# Mutating a minibinder against a DUF1643 domain-containing protein

A binder at this site has to cover a small hydrophobic patch on a helical surface while accommodating the charges around it, mostly acidic with a few basic ones. Burying nonpolar atoms is usually favorable, but taking a charged group out of water is costly unless it finds a partner. The target is a DUF1643 domain-containing protein from Eubacteriales. All structures and outcomes here are computed predictions, and none comes from an experiment.

Target sequence: MRNYNWGITTNVYEGDDIHKRFVLGVSGNNPLICFGINPSTANNQYADKTLHMVEKIANLNGYDGWLMLNIYPQRTTDPNGLDQIRNEEWHIQNLQHITTILKCGNLSLWAAWGKPIMTREYLVECLGDINDLAIKYSCRWIAFGKEEGEIINCVTVEGHPRHPSRLPLASRYIGYEVAHYFR

Starting binder sequence: RRYRMTRAEKALFLRLARRSGDSERARIFERVLLRRYRRSGGRFSFRTARAFARIARRLARERR

Predicted starting complex, target first:
Amino acid sequence: MRNYNWGITTNVYEGDDIHKRFVLGVSGNNPLICFGINPSTANNQYADKTLHMVEKIANLNGYDGWLMLNIYPQRTTDPNGLDQIRNEEWHIQNLQHITTILKCGNLSLWAAWGKPIMTREYLVECLGDINDLAIKYSCRWIAFGKEEGEIINCVTVEGHPRHPSRLPLASRYIGYEVAHYFR
Amino acid sequence: RRYRMTRAEKALFLRLARRSGDSERARIFERVLLRRYRRSGGRFSFRTARAFARIARRLARERR
Repeated sequence: MRNYNWGITTNVYEGDDIHKRFVLGVSGNNPLICFGINPSTANNQYADKTLHMVEKIANLNGYDGWLMLNIYPQRTTDPNGLDQIRNEEWHIQNLQHITTILKCGNLSLWAAWGKPIMTREYLVECLGDINDLAIKYSCRWIAFGKEEGEIINCVTVEGHPRHPSRLPLASRYIGYEVAHYFR
Repeated sequence: RRYRMTRAEKALFLRLARRSGDSERARIFERVLLRRYRRSGGRFSFRTARAFARIARRLARERR
């Protein structure tokens, strides 16, 4: 069990304490799956706010658990600290953990990586491998955003899904198309 | 750029990965290698090329 600010307690953790993390969250029968870019080494109010928002949004939308997953598993202070060369062993380990989770099938996958997916060319390649798994197991992408009149504003001007720390608690979700990254 | 993986080497690594059967790990490795090979034309850093070789050999030894 791991405890965080805001009274967050988690019972799922896969990774080490220094270099990489694959899974963090609260188990459930129908968990909301959230994809960020990579785990942070900065254990501070902003990291705990991200987990707080994920837990609150999951609860408000009827999920009984949540799992924070990553496009790439390397722990850094921010995405600019990611290695220039992808660690293929870590990437394959990450895909193995993602496969184990997505095998349940028919899950909603919350895209939450933001513009930082452009920080390294290999991140879009990672997303491609992850999306192949989503298709294989009949999972569907969603994104959350502020309801503004008749629309849900879930993407940046460049089409990136918003990070959880940037969302109001009253956020709503819609289907999200990742295909634009692959052309 | 520093290392060119040939088609024969790619085929060898894929055969090694499949030696333990059609495991989930072998399928993941295959997709990852094929995507990278297609994007780079087989040109990798030595670190990347060694990683693929090491993973393929590890998979070949699984379930033995």

The binder has 64 residues and is rich in arginine. Its second helix lies across the target's Ile92 and Leu95 and reaches Asp129 and Asp132, while its third helix meets the target's Glu88 and Glu89. Mutations always refer to the binder, and each mutant is compared with the working design, the best one so far.

## 1. R31M and S45P

Predicted affinity increases with R31M and S45P. In the second helix, Arg31 only grazes the target's Asp129 and Asp132, whereas Met31 packs against Asp129 and Leu133. A flexible nonpolar side chain plausibly suits that leucine better. Pro45, in the second strand, brushes the target's Ile85 much as serine does. Although the binder's Arg36 loses its salt bridge to Glu125, this becomes the working design, with neither mutation earning sole credit.

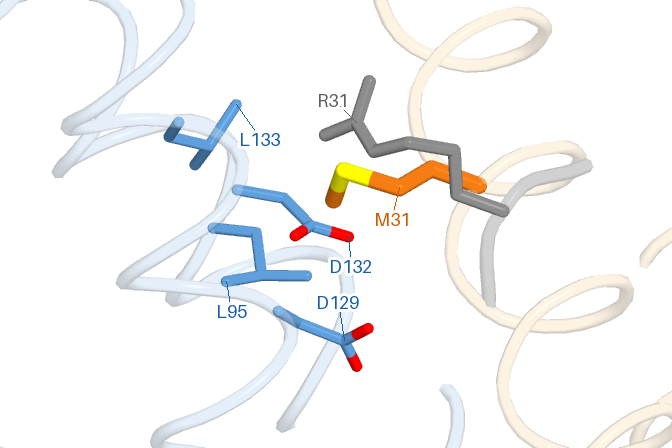
R31M near the target's Leu95, Asp129, Asp132 and Leu133, with the old side chain gray, the new one orange and target residues blue. In every panel, a dashed line is a polar contact in that particular model; the text goes by what most predictions agree on, which may be fewer bonds.

## 2. T48Y and I55N

The modelled interaction gets much weaker with T48Y and I55N, both in the third helix. Thr48 packs against the target's Glu88, and Ile55 against Glu88, Glu89 and Ile92. Neither replacement keeps a steady contact. Asparagine is probably too polar for this spot, and tyrosine may be too large for its own.

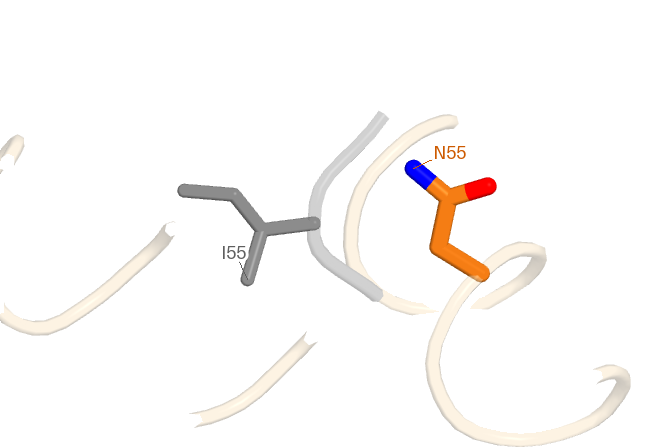
I55N, with the old binder laid onto the new pose and no target residue near enough to draw.

## 3. R25N, F29A and R54I

R25N, F29A and R54I are strongly disfavored by the calculation, which finds no reliable placement for the binder. In the working design, Arg25 lies against the target's Gln96, Phe29 covers Ile92 and Arg54 pairs with Glu89. The mutations shorten a side chain, remove an aromatic ring and cancel a charge, and any of these could matter.

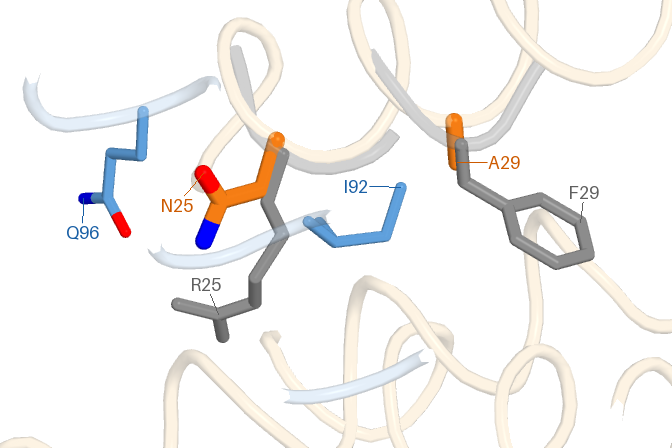
R25N and F29A with the target's Ile92 and Gln96.

## 4. F29Y, M31S, F52Y and R54Y

With F29Y, M31S, F52Y and R54Y, predicted affinity drops sharply and the pose becomes uncertain. Hydroxyls are added to the rings that meet the target's Ile92 and Glu88, serine is too short to reproduce the methionine's packing on Leu133, and Tyr54 cannot form a salt bridge with Glu89. Making close-packed surfaces more polar is a plausible cause.

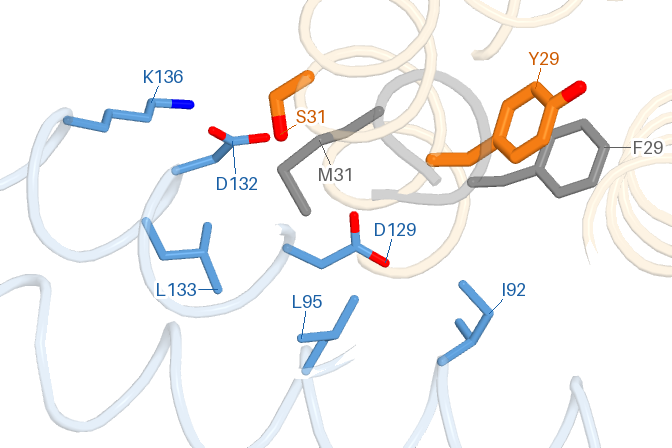
M31S and F29Y with the target's Ile92, Leu95, Asp129, Asp132, Leu133 and Lys136.

## 5. R4Q, R47E and E62Q

The calculation favors R4Q, R47E and E62Q, which join the working design. Position 4 in the first strand and position 62 in a loop have no steady target contact, and position 47 only skims the target's Ile85 before and after. Elsewhere, the binder's Arg35 gains packing on Glu125, and Pro45 settles against Ile85. The mutated residues' own contacts do not explain the gain, though less repulsion within this very basic binder might.

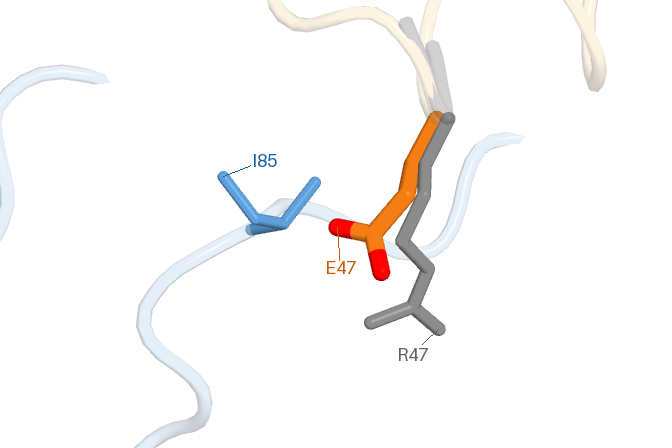
R47E beside the target's Ile85.

## 6. R25K and T48S

Predicted affinity is essentially unchanged by R25K and T48S, so neither is kept. Arg25 packs against the target's Ile92 and Gln96 and hydrogen-bonds to Gln96, while lysine retains only the Gln96 packing. Ser48 stays against Glu88 and adds a hydrogen bond to it. Either both conservative swaps are tolerated or their effects offset each other.

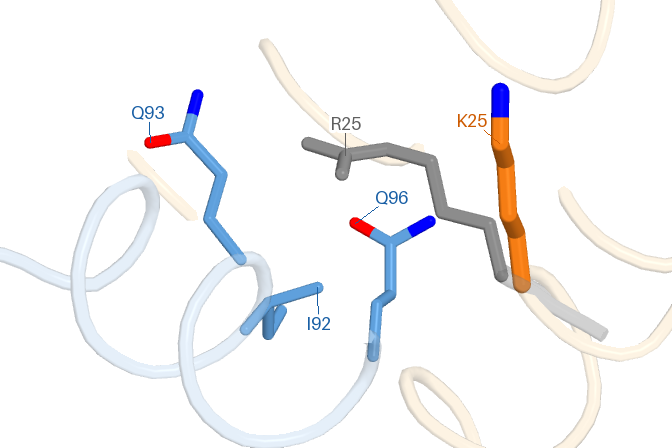
R25K with the target's Ile92, Gln93 and Gln96.

## 7. R36W and R58Q

R36W and R58Q leave the modelled interaction about as strong as before, and the working design stands. Arg36 has mixed surroundings: it pairs with the target's Glu88 and packs on Glu125, but sits near the like-charged Arg86. Tryptophan hardly reaches any of them. Gln58 gives up a salt bridge to Glu89, while the binder's Arg35 gains one to Asp129. Neither replaced arginine appears essential.

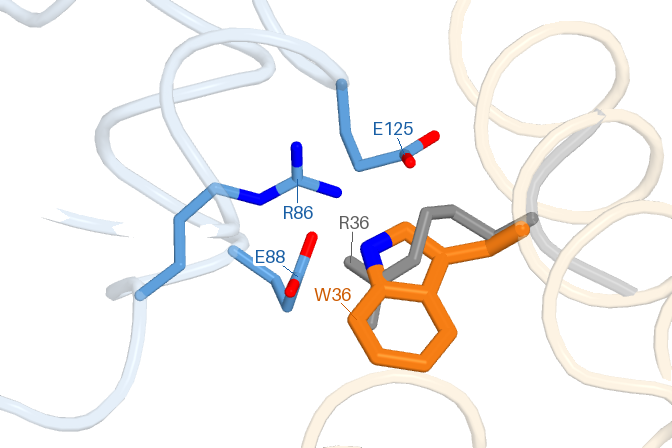
R36W among the target's Arg86, Glu88 and Glu125.

## 8. A11E and R36A

Predicted affinity falls steeply for A11E with R36A. Position 11, in the first helix, has no steady target contact either way, and Ala36 loses the arginine's contacts with Glu88 and Glu125. The second helix also shifts its contacts, with Ile28 leaving the target's Ile92 and Val32 leaving His91. Since the previous mutant tolerates losing Arg36, the new glutamate may be disturbing the binder's fold, but it is not tested alone.

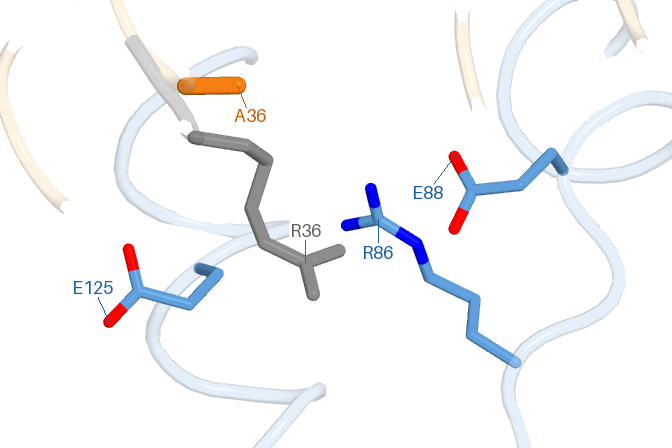
R36A with the target's Arg86, Glu88 and Glu125.

## 9. M31R, P45S and E47R

Restoring three starting residues through M31R, P45S and E47R makes the modelled interaction weaker. Arg31 forms a salt bridge with the target's Asp132 but gives up the packing on Asp129 and Leu133. Ser45 loosens from Ile85 as Arg47 moves against it. The binder's Arg35 trades Glu125 for Asp129 and Asp132. New salt bridges evidently need not make up for the accompanying losses.

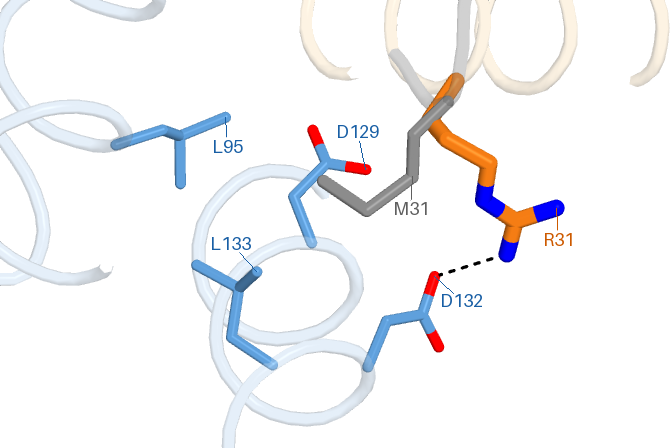
M31R near the target's Leu95, Asp129, Asp132 and Leu133.

## 10. E24L and F52T

E24L with F52T is heavily disfavored by the calculation. Leu24, in the second helix, still packs against the target's Thr99 but cannot replace the glutamate's salt bridge to Lys103. In the third helix, Thr52 loses the phenylalanine's contact with Glu88. Both a charge pair and a broad packing surface disappear, so their costs cannot be separated.

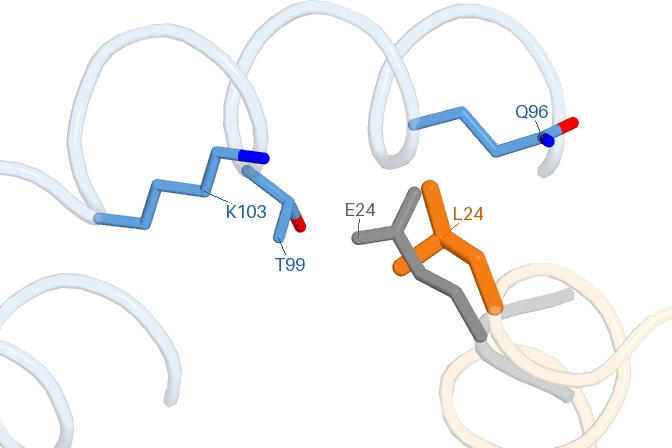
E24L with the target's Gln96, Thr99 and Lys103.

## 11. R25Q, I28H and F52R

A large decrease in predicted affinity follows R25Q, I28H and F52R, and no dependable pose emerges. Ile28 normally sits against the target's Ile92, Leu95 and Gln96, where a polar histidine ring probably fits poorly. The mutant also replaces Arg25 beside Gln96 and Phe52 beside Glu88. Arginine could in principle pair with that glutamate, but there is no sign of a rescue.

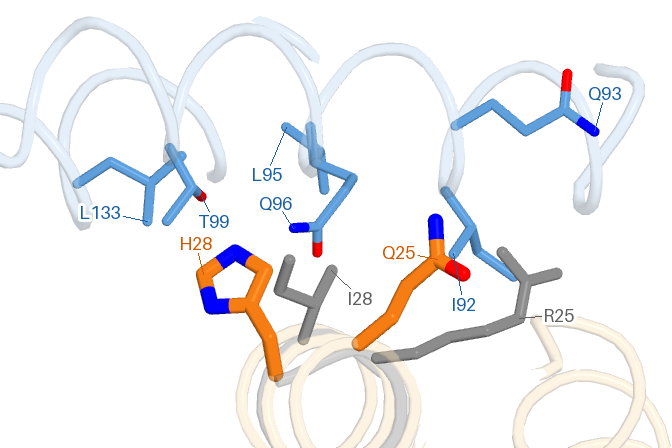
I28H and R25Q with the target's Ile92, Gln93, Leu95, Gln96, Thr99 and Leu133.

## 12. E24Q, V32G, R39K and A51R

The modelled interaction weakens greatly with E24Q, V32G, R39K and A51R, leaving the binder's placement unresolved. Gln24 lacks the charge that pairs with the target's Lys103. Glycine removes the side chain resting on His91 and may destabilize the second helix. Lysine replaces an arginine that engages Glu125 and the Phe182 backbone, and Arg51 adds bulk where alanine meets Glu88.

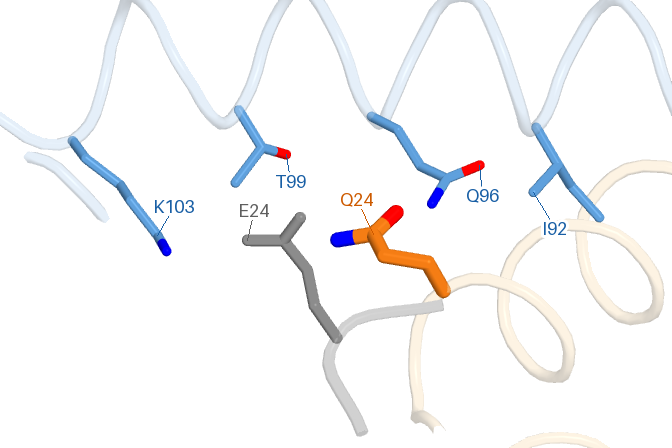
E24Q near the target's Ile92, Gln96, Thr99 and Lys103, with the mutant laid onto the earlier pose.

## 13. Y3V and A8E

Y3V and A8E lower predicted affinity considerably. Neither position, in the first strand and first helix respectively, touches the target steadily before or after. However, the binder's Arg35 loses packing on Glu125, and Arg54 loses its salt bridge to Glu89. The effect appears indirect, perhaps arising from a change in the fold that supports the binding helices.

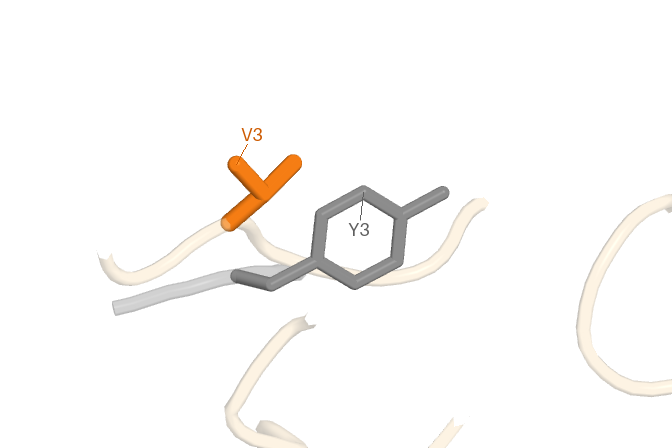
Y3V, with the old binder laid onto the new pose and no target residue within drawing range.

## 14. R25I, F29V and R35W

The calculation strongly disfavors R25I, F29V and R35W and yields no trustworthy pose. Arg35 packs along the target's Glu125, Gly128 and Asp129, engaging both the charge and the backbone of Glu125. Tryptophan offers bulk without the complementary charge. Meanwhile, Ile25 cannot hydrogen-bond to Gln96, and Val29 has less surface to offer Ile92 than phenylalanine.

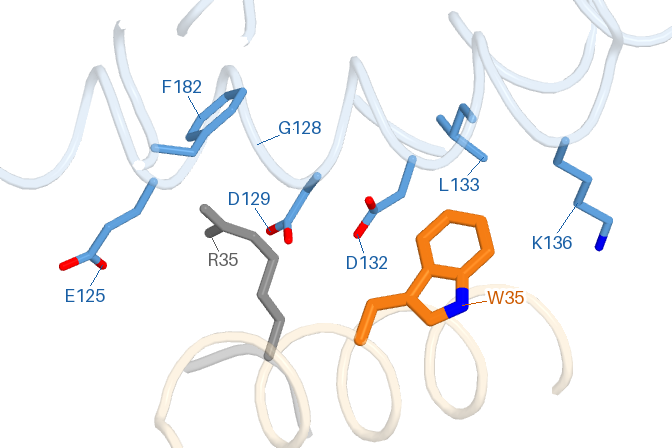
R35W with the target's Glu125, Gly128, Asp129, Asp132, Leu133, Lys136 and Phe182.

## 15. E24D, R35T and A51K

Predicted affinity is far lower with E24D, R35T and A51K, and the docking is again uncertain. Aspartate keeps the charge at position 24 but has less reach toward the target's Lys103. Threonine lacks both the length and the charge that Arg35 brings to Glu125, and lysine may crowd Glu88 where alanine fits.

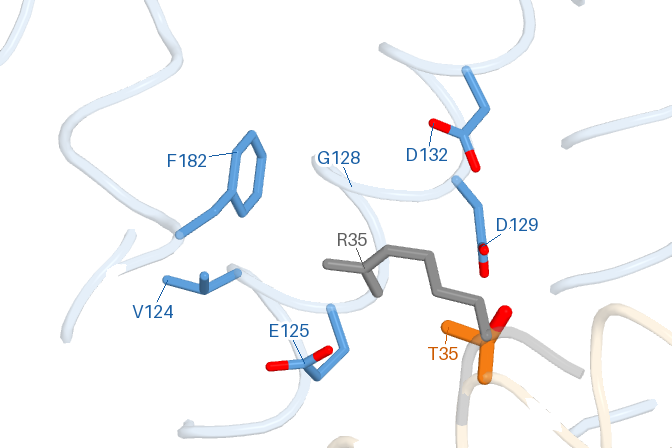
R35T near the target's Val124, Glu125, Gly128, Asp129, Asp132 and Phe182, with the mutant laid onto the earlier pose.

## 16. R27Y, R35E and R36K

R27Y, R35E and R36K make the modelled interaction much weaker, with no convincing pose. Tyr27 removes a positive charge near the target's Lys136, and Lys36 preserves one near Glu88. Glu35, however, would face the acidic Glu125 and Asp129. That repulsion is the likeliest cause, consistent with the other mutants lacking Arg35, though none isolates it.

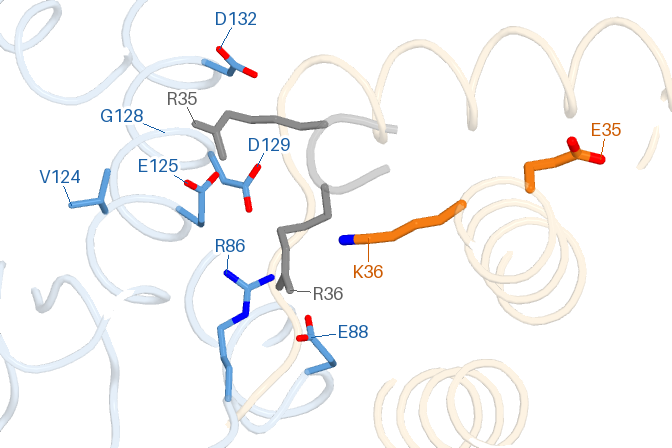
R35E and R36K near the target's Arg86, Glu88, Val124, Glu125, Gly128, Asp129 and Asp132, with the mutant laid onto the earlier pose.

## 17. R25K, R27E, R36A and R39N

Predicted affinity rises with R25K, R27E, R36A and R39N, and all four enter the working design. Glu27 turns a like-charge encounter with the target's Lys136 into a salt bridge, while Lys25 keeps packing on Ile92 and Gln96. Ala36 and Asn39 give up their salt bridges and only graze Glu125, and Ala36 no longer puts a charge near Arg86. The binder's Arg35 shifts toward Asp129 and the Gly128 backbone.

Better charge matching is a reasonable explanation for the combined gain. The presence of R36A here also points toward A11E as the problem in mutant 8, although the backgrounds differ.

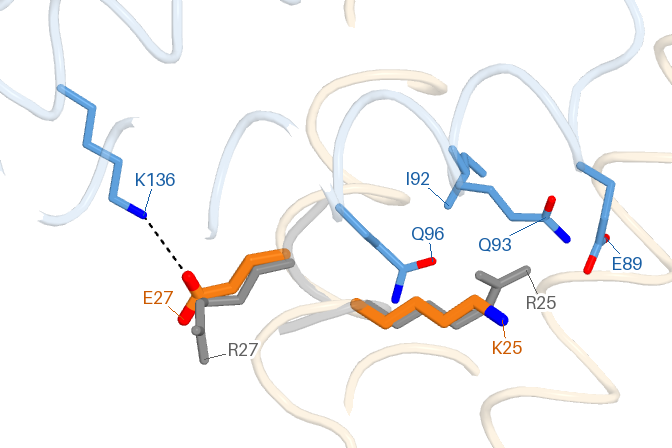
R25K and R27E with the target's Glu89, Ile92, Gln93, Gln96 and Lys136.

## 18. E47M and A51R

The modelled interaction is greatly weakened by E47M and A51R, so the working design is retained. Met47 loses the glutamate's faint contact with the target's Ile85. Arg51 packs against Ile85 and Glu88 without forming a salt bridge, while the binder's Pro45 and Thr48 lose their packing on those residues. The long side chain may be displacing its neighbors.

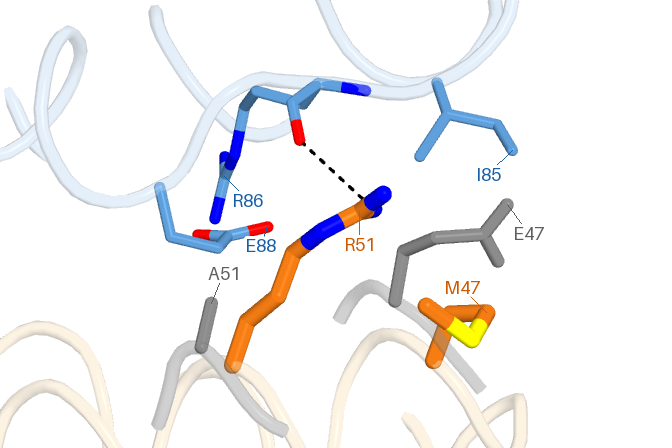
A51R and E47M with the target's Ile85, Arg86 and Glu88.

## The final design

Mutant 17 is the best overall, with a confidently modelled interface and much higher predicted affinity than the starting binder. It carries R4Q, R25K, R27E, R31M, R36A, R39N, S45P, R47E and E62Q.

Final binder sequence: RRYQMTRAEKALFLRLARRSGDSEKAEIFEMVLLRAYRNSGGRFPFETARAFARIARRLARQRR

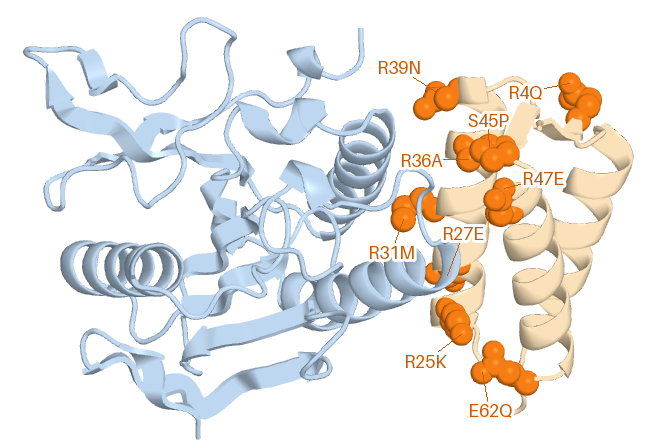
The final complex, with the target pale blue, the binder pale orange and side chains that differ from the start shown as orange spheres.

## What this target wants from a binder

Every mutant combines mutations, so preferences at single positions are inferences. The predictions favor a nonpolar center on the binder's second helix: Ile28 and Phe29 over the target's Ile92, Val32 against His91, and Met31 reaching Leu133. On the third helix they favor hydrophobic Phe52 and Ile55 and small residues at 48 and 51, all against the target's Glu88, with Pro45 nearby on Ile85.

Around this center, the calculation favors charges matched to their neighbors. The binder's Glu24 and Glu27 face Lys103 and Lys136, Arg35 meets Asp129 and Asp132, and a long basic residue at 25 lies along Gln96. The arginines at 36, 39 and 58 appear replaceable, so the target's acidity is no reason to add positive charge everywhere.

The predictions argue against shrinking the central packing residues or making them polar, replacing Arg35, and putting a long side chain at 51. Positions 3, 8 and 11 also call for caution, since mutants altering them lose much predicted affinity even though they lie away from the interface.